Mutating a minibinder against an antitoxin SocA-like Panacea domain

The target is an antitoxin SocA-like Panacea domain-containing protein from Moraxellaceae.

Target sequence: MKLELIIIYFCKYYPYTNELSNSRLTKLVYLADWFSCLLKGKQMSEILWLFNHYGPYVNDVLEEVNKSNYLDVEMDFNFYGSPKYVIKLINENNIFSEEVISQDDKRILDFVISKTKTMHYNSFIDYVYSTYPVSSSQRYNNLNLIDLAQEYKSNSSYI

Starting binder sequence: MDKEKEELIKKVIKVLKEVYEESGSGNKYGFEEFAKGIKFLDKDYLEYYKILLKFELAFYKRKKR

This is the structural model for those sequences.
């Protein structure tokens, strides 16, 4: 699935659109890729994931937004008056048809939304960090989510 | 509502409850909101959710430290 479509899906269906920073969206895409590897043995996106001390750290989402005709970065302010940047859908009238997205991908994306929509910032970060790829790696490395899913499943009691 | 779907809903809610308990998250509101939505999902969604929640459960049971 193309990364632009994944970002558009989250912007359209995530109930708290004012929370869709680059950081949050990047982690949502990470979760979609991880769950896709668990269910289907392949990533939903083509991102080469890199994790550091702050979790998934890639520029792919922001780069895709900057080249998209349907997405933009808008400045907003948090409760304390500090600037924050959110990603928003801007061309709804020319939006892709949901027919382009496979039913399997929709079910995975909807699971990500359903699991995370009630999570505030700290709970969301904790959730991402308790996934196998992040919790099992303590090194600054590229992570192969396909290989990690295979490893995780081979150690599971109900494959 | 058919019996097969009702049984699947029960299974998904059971796994979800176990995940909530094993995670130690304390997000009771999030657990309850997720559980409410499960009743309206079709069978294909329910199968996907069941599988993903079972993987989450296995993770929390393995990482009990």
């Amino acid at each position: 699935m193309k990364l632009e479509l994944i970002i558009i899906y989250f912007c359209k269906y995530y109930p708290y659109t004012n929370e869709l920073s680059n950081s949050r969206l990047t982690k949502l895409v990470y979760l979609a890729d991880w769950f896709s590897c668990l269910l289907k043995g392949k990533q939903m996106s083509e991102i080469l994931w890199l994790f550091n001390h702050y979790g998934p750290y890639v520029n792919d989402v922001l780069e895709e937004v900057n080249k998209s005709n349907y997405l933009d970065v808008e400045m907003d302010f948090n409760f304390y008056g500090s600037p924050k940047y959110v990603i928003k859908l801007i061309n709804e009238n020319n939006i892709f048809s949901e027919e382009v997205i496979s039913q399997d991908d929709k079910r995975i994306l909807d699971f990500v939304i359903s699991k995370t929509k009630t999570m505030h910032y700290n709970s969301f970060i904790d959730y991402v960090y308790s996934t196998y790829p992040v919790s099992s790696s303590q090194r600054y490395n590229n992570l192969n989510l396909i290989d990690l899913a295979q490893e995780y499943k081979s150690n599971s009691s109900y494959i | 509502m058919d019996k097969e779907k009702e049984e699947l809903i029960k299974k998904v809610i059971k796994v979800l409850k176990e995940v909530y308990e094993e995670s130690g998250s304390g997000n009771k509101y999030g657990f309850e909101e997720f559980a409410k939505g499960i009743k309206f999902l079709d069978k294909d969604y329910l199968e996907y959710y069941k599988i993903l929640l079972k993987f989450e459960l296995a993770f929390y049971k393995r990482k009990k430290r």

All structures and binding outcomes here are computed predictions, not laboratory measurements.

Problem 1. In the binder's third helix, Tyr45 hydrogen-bonds to target Asp110, Phe55 lies against target Leu38 and Tyr152, and Glu56 forms a salt bridge with target Lys115. What does Tyr45Leu + Phe55His + Glu56Leu do?

Solution. Computed binding goes down sharply, leaving no reliable pose. Leucine cannot make either polar bond, a plausible cause, though this round cannot separate the mutations.

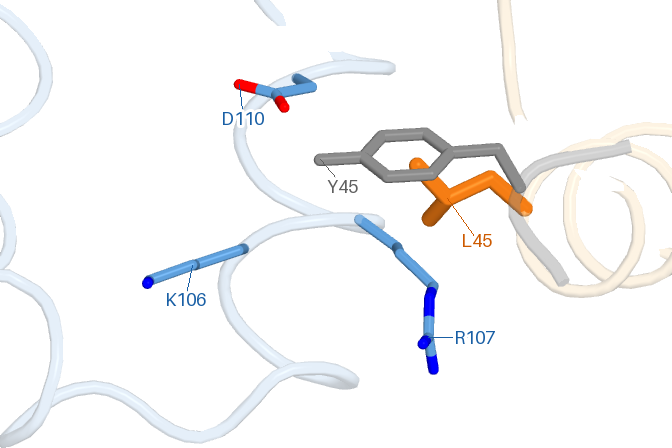
Tyr45Leu overlaid on the earlier pose near target Arg107 and Asp110, with the old side chain gray, the new orange and target residues blue. Here and below, any dashes link polar atoms that lie close in one sampled model; the discussion ignores those that don't recur across predictions.

Problem 2. Binder Phe34, in the second helix, touches target Phe111, Ser114 and Lys115. Binder Asp44 pairs with target Arg107, and binder Tyr49 hydrogen-bonds to the target backbone at Asp110 and Phe111. How does Phe34Val + Asp44Phe + Tyr49Phe fare?

Solution. Computed binding goes far down, and the binder's placement becomes uncertain. Losing a ring, a charge and a hydroxyl together may loosen this patch.

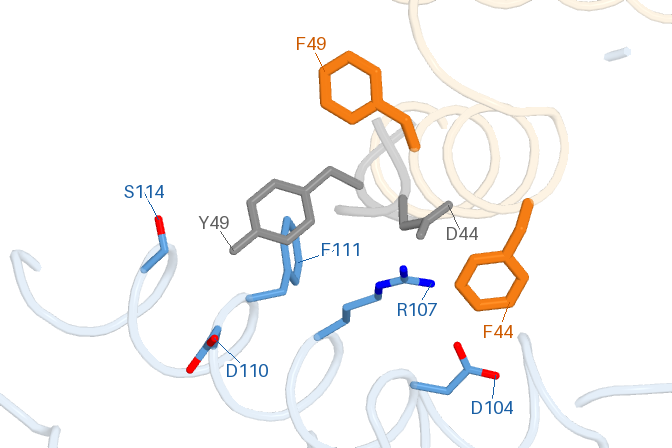
Tyr49Phe and Asp44Phe near target Arg107, Asp110 and Phe111.

Problem 3. Binder Leu52 nestles among target Phe35, Leu38, Leu39 and Phe111. What follows from Leu52Tyr?

Solution. Computed binding goes down steeply, with no dependable pose. Tyrosine is probably too bulky and polar for this hydrophobic cluster.

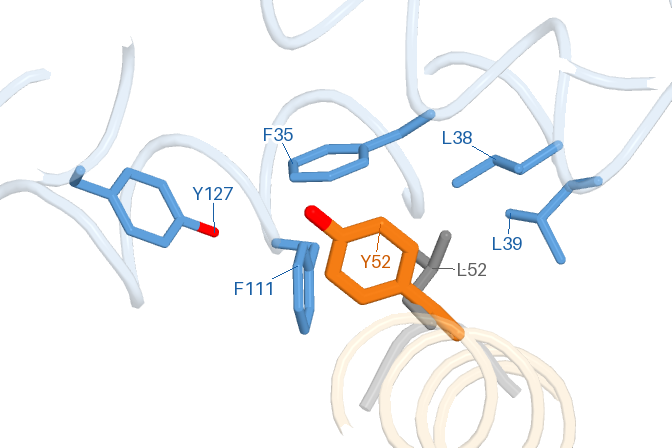
Leu52Tyr overlaid on the earlier pose near target Phe35, Leu39 and Phe111.

Problem 4. What about Leu52Ile, in the same cluster?

Solution. Again computed binding goes far down and docking is unresolved. Isoleucine matches leucine's size but branches nearer the backbone, suggesting that shape matters as well as hydrophobicity.

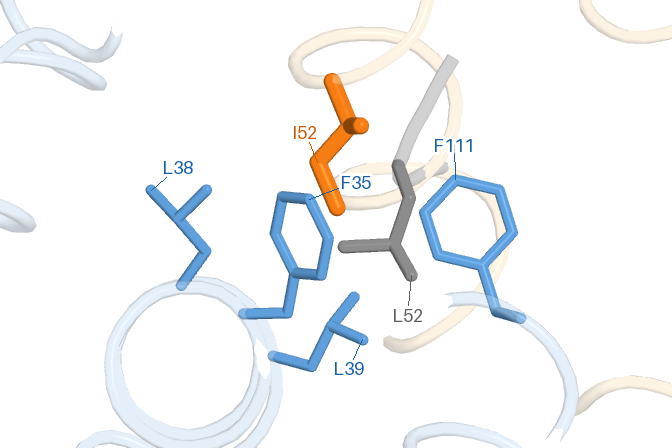
Leu52Ile near target Phe35, Leu38, Leu39 and Phe111.

Problem 5. Binder Tyr45 touches target Arg107 and Asp110, Lys54 grazes target Tyr158, and Phe55 contacts target Leu38, Tyr152, Lys153 and Tyr158. What does Tyr45Leu + Lys54Met + Phe55Val do?

Solution. No trustworthy pose emerges, and computed binding goes down heavily. Valine probably cannot span the surface that the Phe55 ring covers, but the other mutations may contribute.

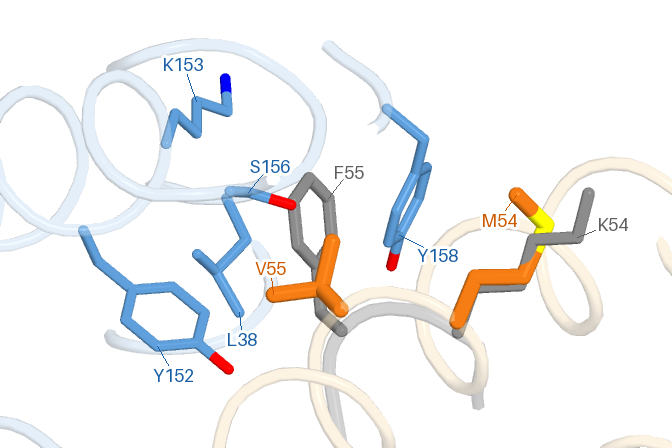
Phe55Val and Lys54Met overlaid on the earlier pose near target Tyr152 and Tyr158.

Problem 6. Binder Phe59 rests against target Ser130, Tyr132, Ser135 and Tyr152. How does Phe59Asn fare?

Solution. Computed binding goes down greatly, without a settled pose. This version of the binder appears to depend on the ring's packing.

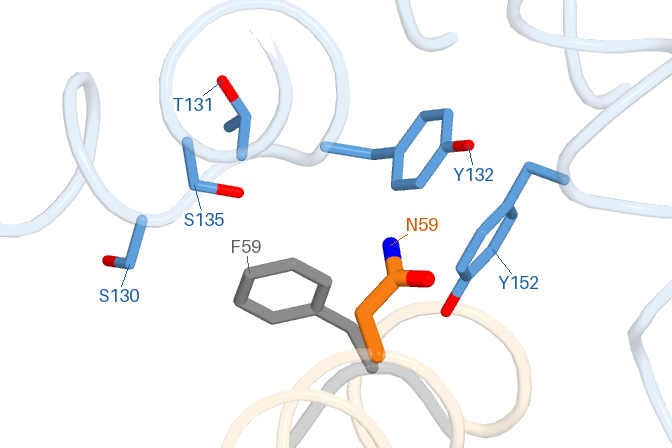
Phe59Asn overlaid on the earlier pose near target Ser130, Tyr132 and Tyr152.

Problem 7. Binder Tyr49 and Leu53 both touch target Phe111, while binder Tyr60 brushes target Tyr127 and Ser130. What comes of Tyr49Asp + Leu53Met + Tyr60Trp?

Solution. Computed binding goes far down, and the pose is unreliable. One possible cause is that aspartate replaces a packing ring with negative charge near target Asp110.

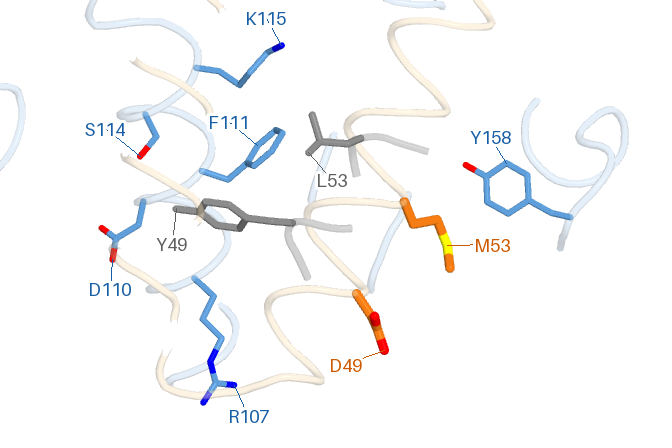
Tyr49Asp and Leu53Met overlaid on the earlier pose near target Asp110 and Phe111.

Problem 8. Binder Leu53 meets target Phe111, Glu56 bonds to target Lys115 and Tyr127, and Phe59 touches target Tyr132. What does Leu53Ile + Glu56Tyr + Phe59Thr do?

Solution. Docking becomes uncertain as computed binding goes down sharply. The salt bridge cannot survive, and isoleucine and threonine suit helices less well; either effect could matter.

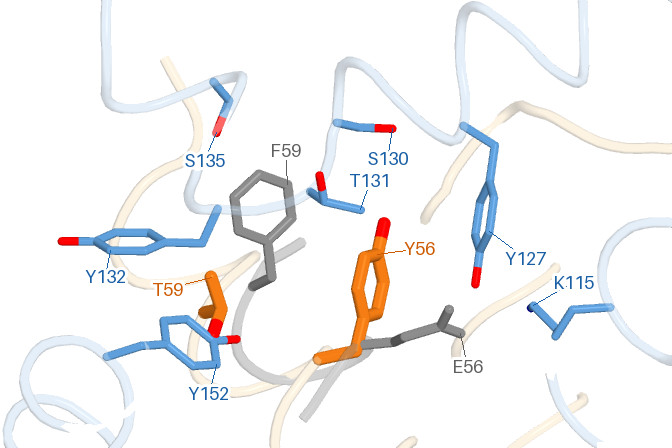
Phe59Thr and Glu56Tyr overlaid on the earlier pose near target Lys115, Tyr127 and Tyr132.

Problem 9. Binder Ile51, also in the third helix, leans on target Leu39. What follows from Ile51Thr?

Solution. Computed binding goes up, and this replaces the start as the best design so far. Thr51 still touches Leu39. A smaller, more polar side chain may suit the edge of the hydrophobic cluster, but the contacts do not explain the gain.

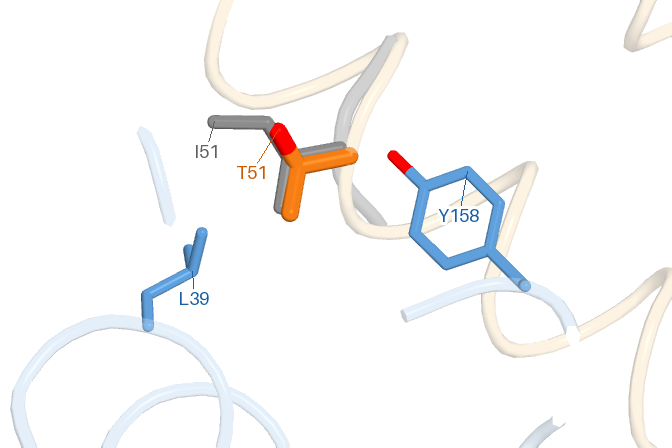
Ile51Thr near target Leu39 and Tyr158.

Problem 10. Binder Tyr45 hydrogen-bonds to target Asp110, Tyr48 hydrogen-bonds to target Asp104 and touches Leu39, Arg107 and Ile108, and Phe59 now touches target Ser130, Thr131 and Ser135. With Thr51 in place, how does Tyr45Ser + Tyr48Val + Phe59Asn fare?

Solution. Computed binding holds about level, so these mutations are not kept. Ser45 hydrogen-bonds to Arg107, Val48 retains only Arg107, and Asn59 hydrogen-bonds to the Ser130 backbone. Binder Asp42 gains a salt bridge with Arg107, and binder Tyr60 a hydrogen bond to Ser130. New polar contacts may offset those lost.

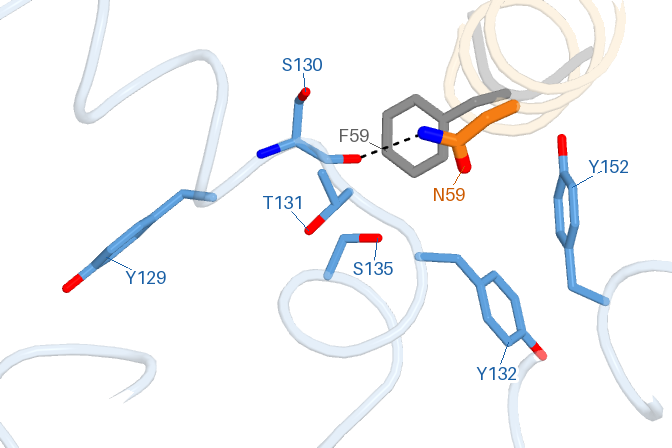
Phe59Asn near target Ser130, Ser135 and Tyr152.

Problem 11. Binder Tyr29, in the second helix, touches target Thr118, Glu56 pairs with target Lys115, and Ala58 skims target Tyr152, Ser156 and Tyr158. What does Tyr29Met + Glu56Arg + Ala58Phe do?

Solution. Against the Thr51 design, computed binding goes far down, with no credible pose. Arginine may repel Lys115, and phenylalanine may crowd its neighbours.

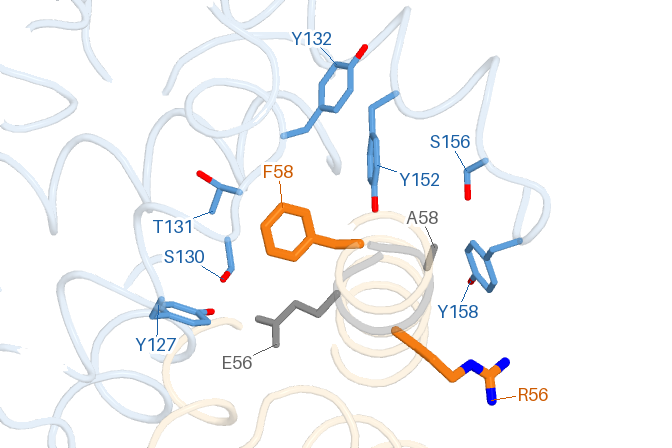
Ala58Phe and Glu56Arg overlaid on the earlier pose near target Tyr127, Tyr152 and Tyr158.

Problem 12. Binder Tyr29 lies against target Thr118, Phe34 against target Phe111, and Phe55 against target Leu38 and Tyr152. What comes of Tyr29Leu + Phe34Leu + Phe55Leu?

Solution. Computed binding goes down steeply, and placement is uncertain. Leucines are hydrophobic but may not replace the broad faces of rings; which loss matters most is unknown.

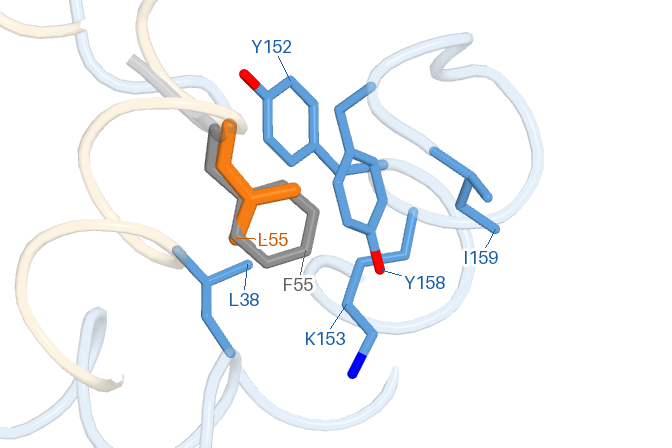
Phe55Leu near target Leu38, Tyr152 and Tyr158.

Problem 13. Binder Glu56 forms a salt bridge with target Lys115 and a hydrogen bond with target Tyr127. How does Glu56Asp fare?

Solution. Computed binding goes down greatly, leaving the pose unresolved. Aspartate keeps the charge but is probably too short to reach both partners.

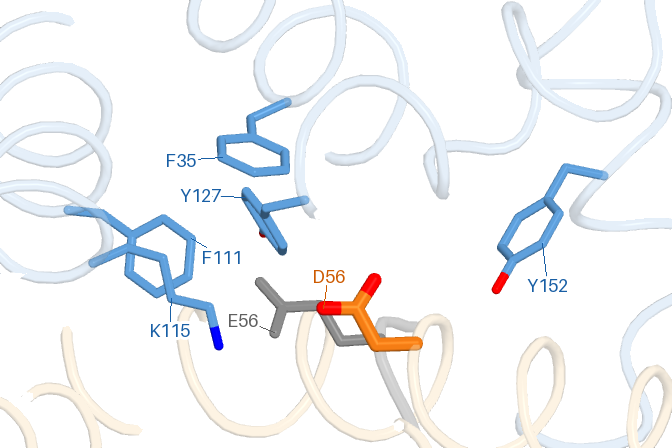
Glu56Asp near target Lys115 and Tyr127.

Problem 14. And Glu56Leu, facing the same partners?

Solution. Here too computed binding goes far down, without a dependable pose. Leucine can make neither bond. With the previous round, this suggests that the position needs both charge and reach.

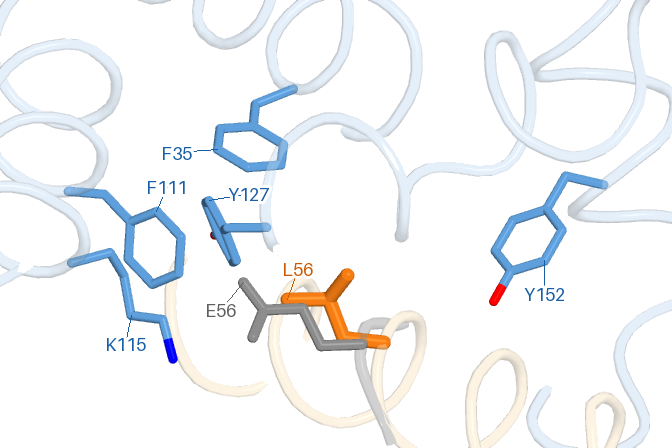
Glu56Leu overlaid on the earlier pose near target Phe111, Lys115 and Tyr127.

Problem 15. Binder Lys63, near the chain's end, has no lasting contact with the target. What does Lys63Leu do?

Solution. Computed binding stays about the same, and the mutation is set aside. Leu63 makes no stable contact either, which probably explains the result, although binder Lys54 now touches target Ile159.

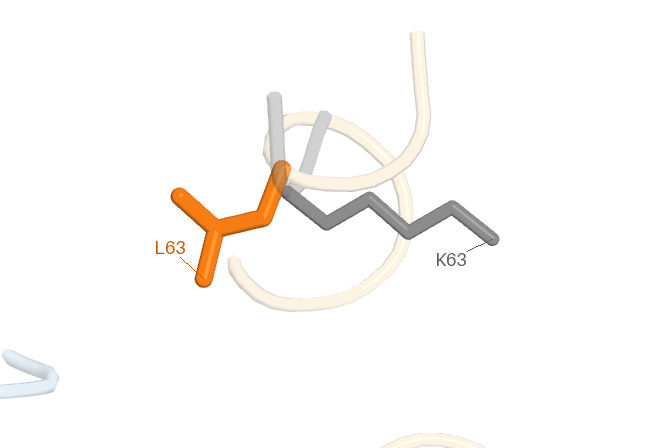
Lys63Leu, with no target residue close enough to draw.

Problem 16. Binder Ile38, in the second helix, and Lys63 make no lasting target contacts, while Phe59 touches target Ser130, Thr131 and Ser135. What follows from Ile38Leu + Phe59Asn + Lys63Leu?

Solution. Computed binding goes up, making this the best design so far. Binder Leu38 still has no steady target contact. Asn59 hydrogen-bonds to the Ser130 backbone and touches target Tyr152, Leu63 meets Ser130, and binder Arg62 gains a hydrogen bond to Ser135. Polar groups plausibly suit this serine-rich patch, but no single mutation can take the credit. Phe59Asn alone lowers computed binding in round 6, so its effect appears to depend on the surrounding sequence, perhaps on Thr51.

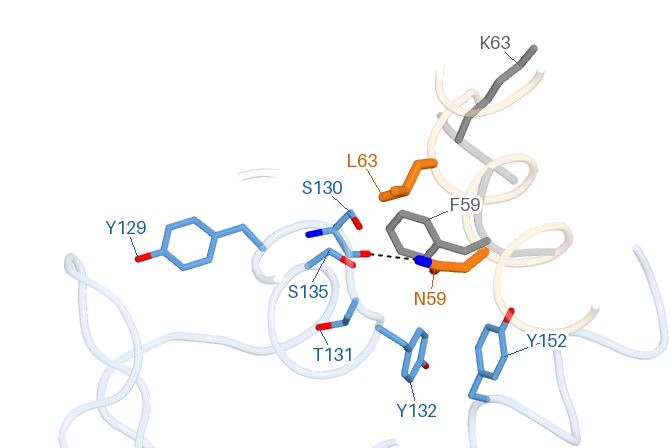
Phe59Asn and Lys63Leu near target Ser130, Ser135 and Tyr152.

Problem 17. Binder Asp44 forms a salt bridge with target Arg107. How does Asp44Ala fare?

Solution. Computed binding is essentially unchanged, and Asp44 stays. Ala44 still touches Arg107, and binder Phe55 gains contact with target Ile159. The salt bridge apparently adds little, perhaps because water competes for the charges.

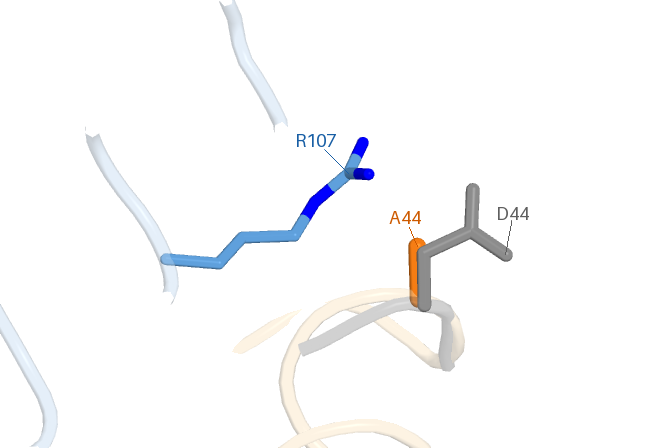
Asp44Ala beside target Arg107.

The best design overall comes from round 16 and carries Ile38Leu + Ile51Thr + Phe59Asn + Lys63Leu. Its computed binding is far above the start's, and its interface is predicted with confidence.

Final binder sequence: MDKEKEELIKKVIKVLKEVYEESGSGNKYGFEEFAKGLKFLDKDYLEYYKTLLKFELANYKRLKR

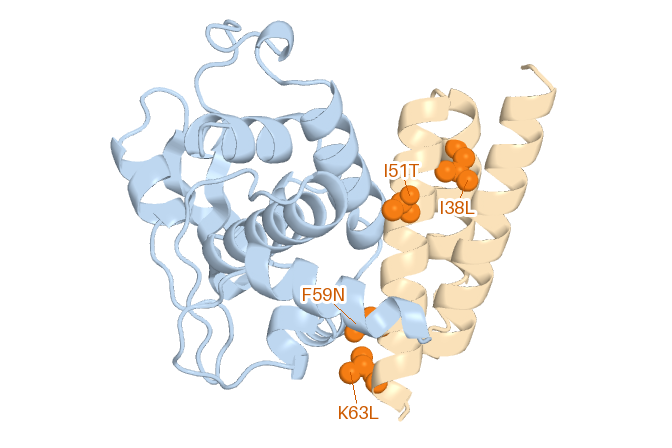
The final complex, with the target pale blue, the binder pale orange and side chains that differ from the start as orange spheres.

The predictions favor a binder whose third helix places Leu52 against target Phe35, Leu39 and Phe111, and Glu56 against target Lys115 and Tyr127. They disfavor a bulkier or differently branched residue at 52, and a shorter or uncharged one at 56. Binder Phe34 and Tyr49 by target Phe111, and Phe55 by target Leu38 and Tyr152, look worth keeping as rings, though they are only mutated in combinations.

Around that core, the predictions favor threonine over isoleucine at binder position 51, and Asn59 facing target Ser130 when accompanied by Leu38, Thr51 and Leu63. The binder's contacts with target Arg107 appear more forgiving, since Asp44 can lose its charge and Tyr45 and Tyr48 can shrink in at least one combination. What the predictions most clearly warn against is replacing Leu52 or Glu56, even with a close chemical relative.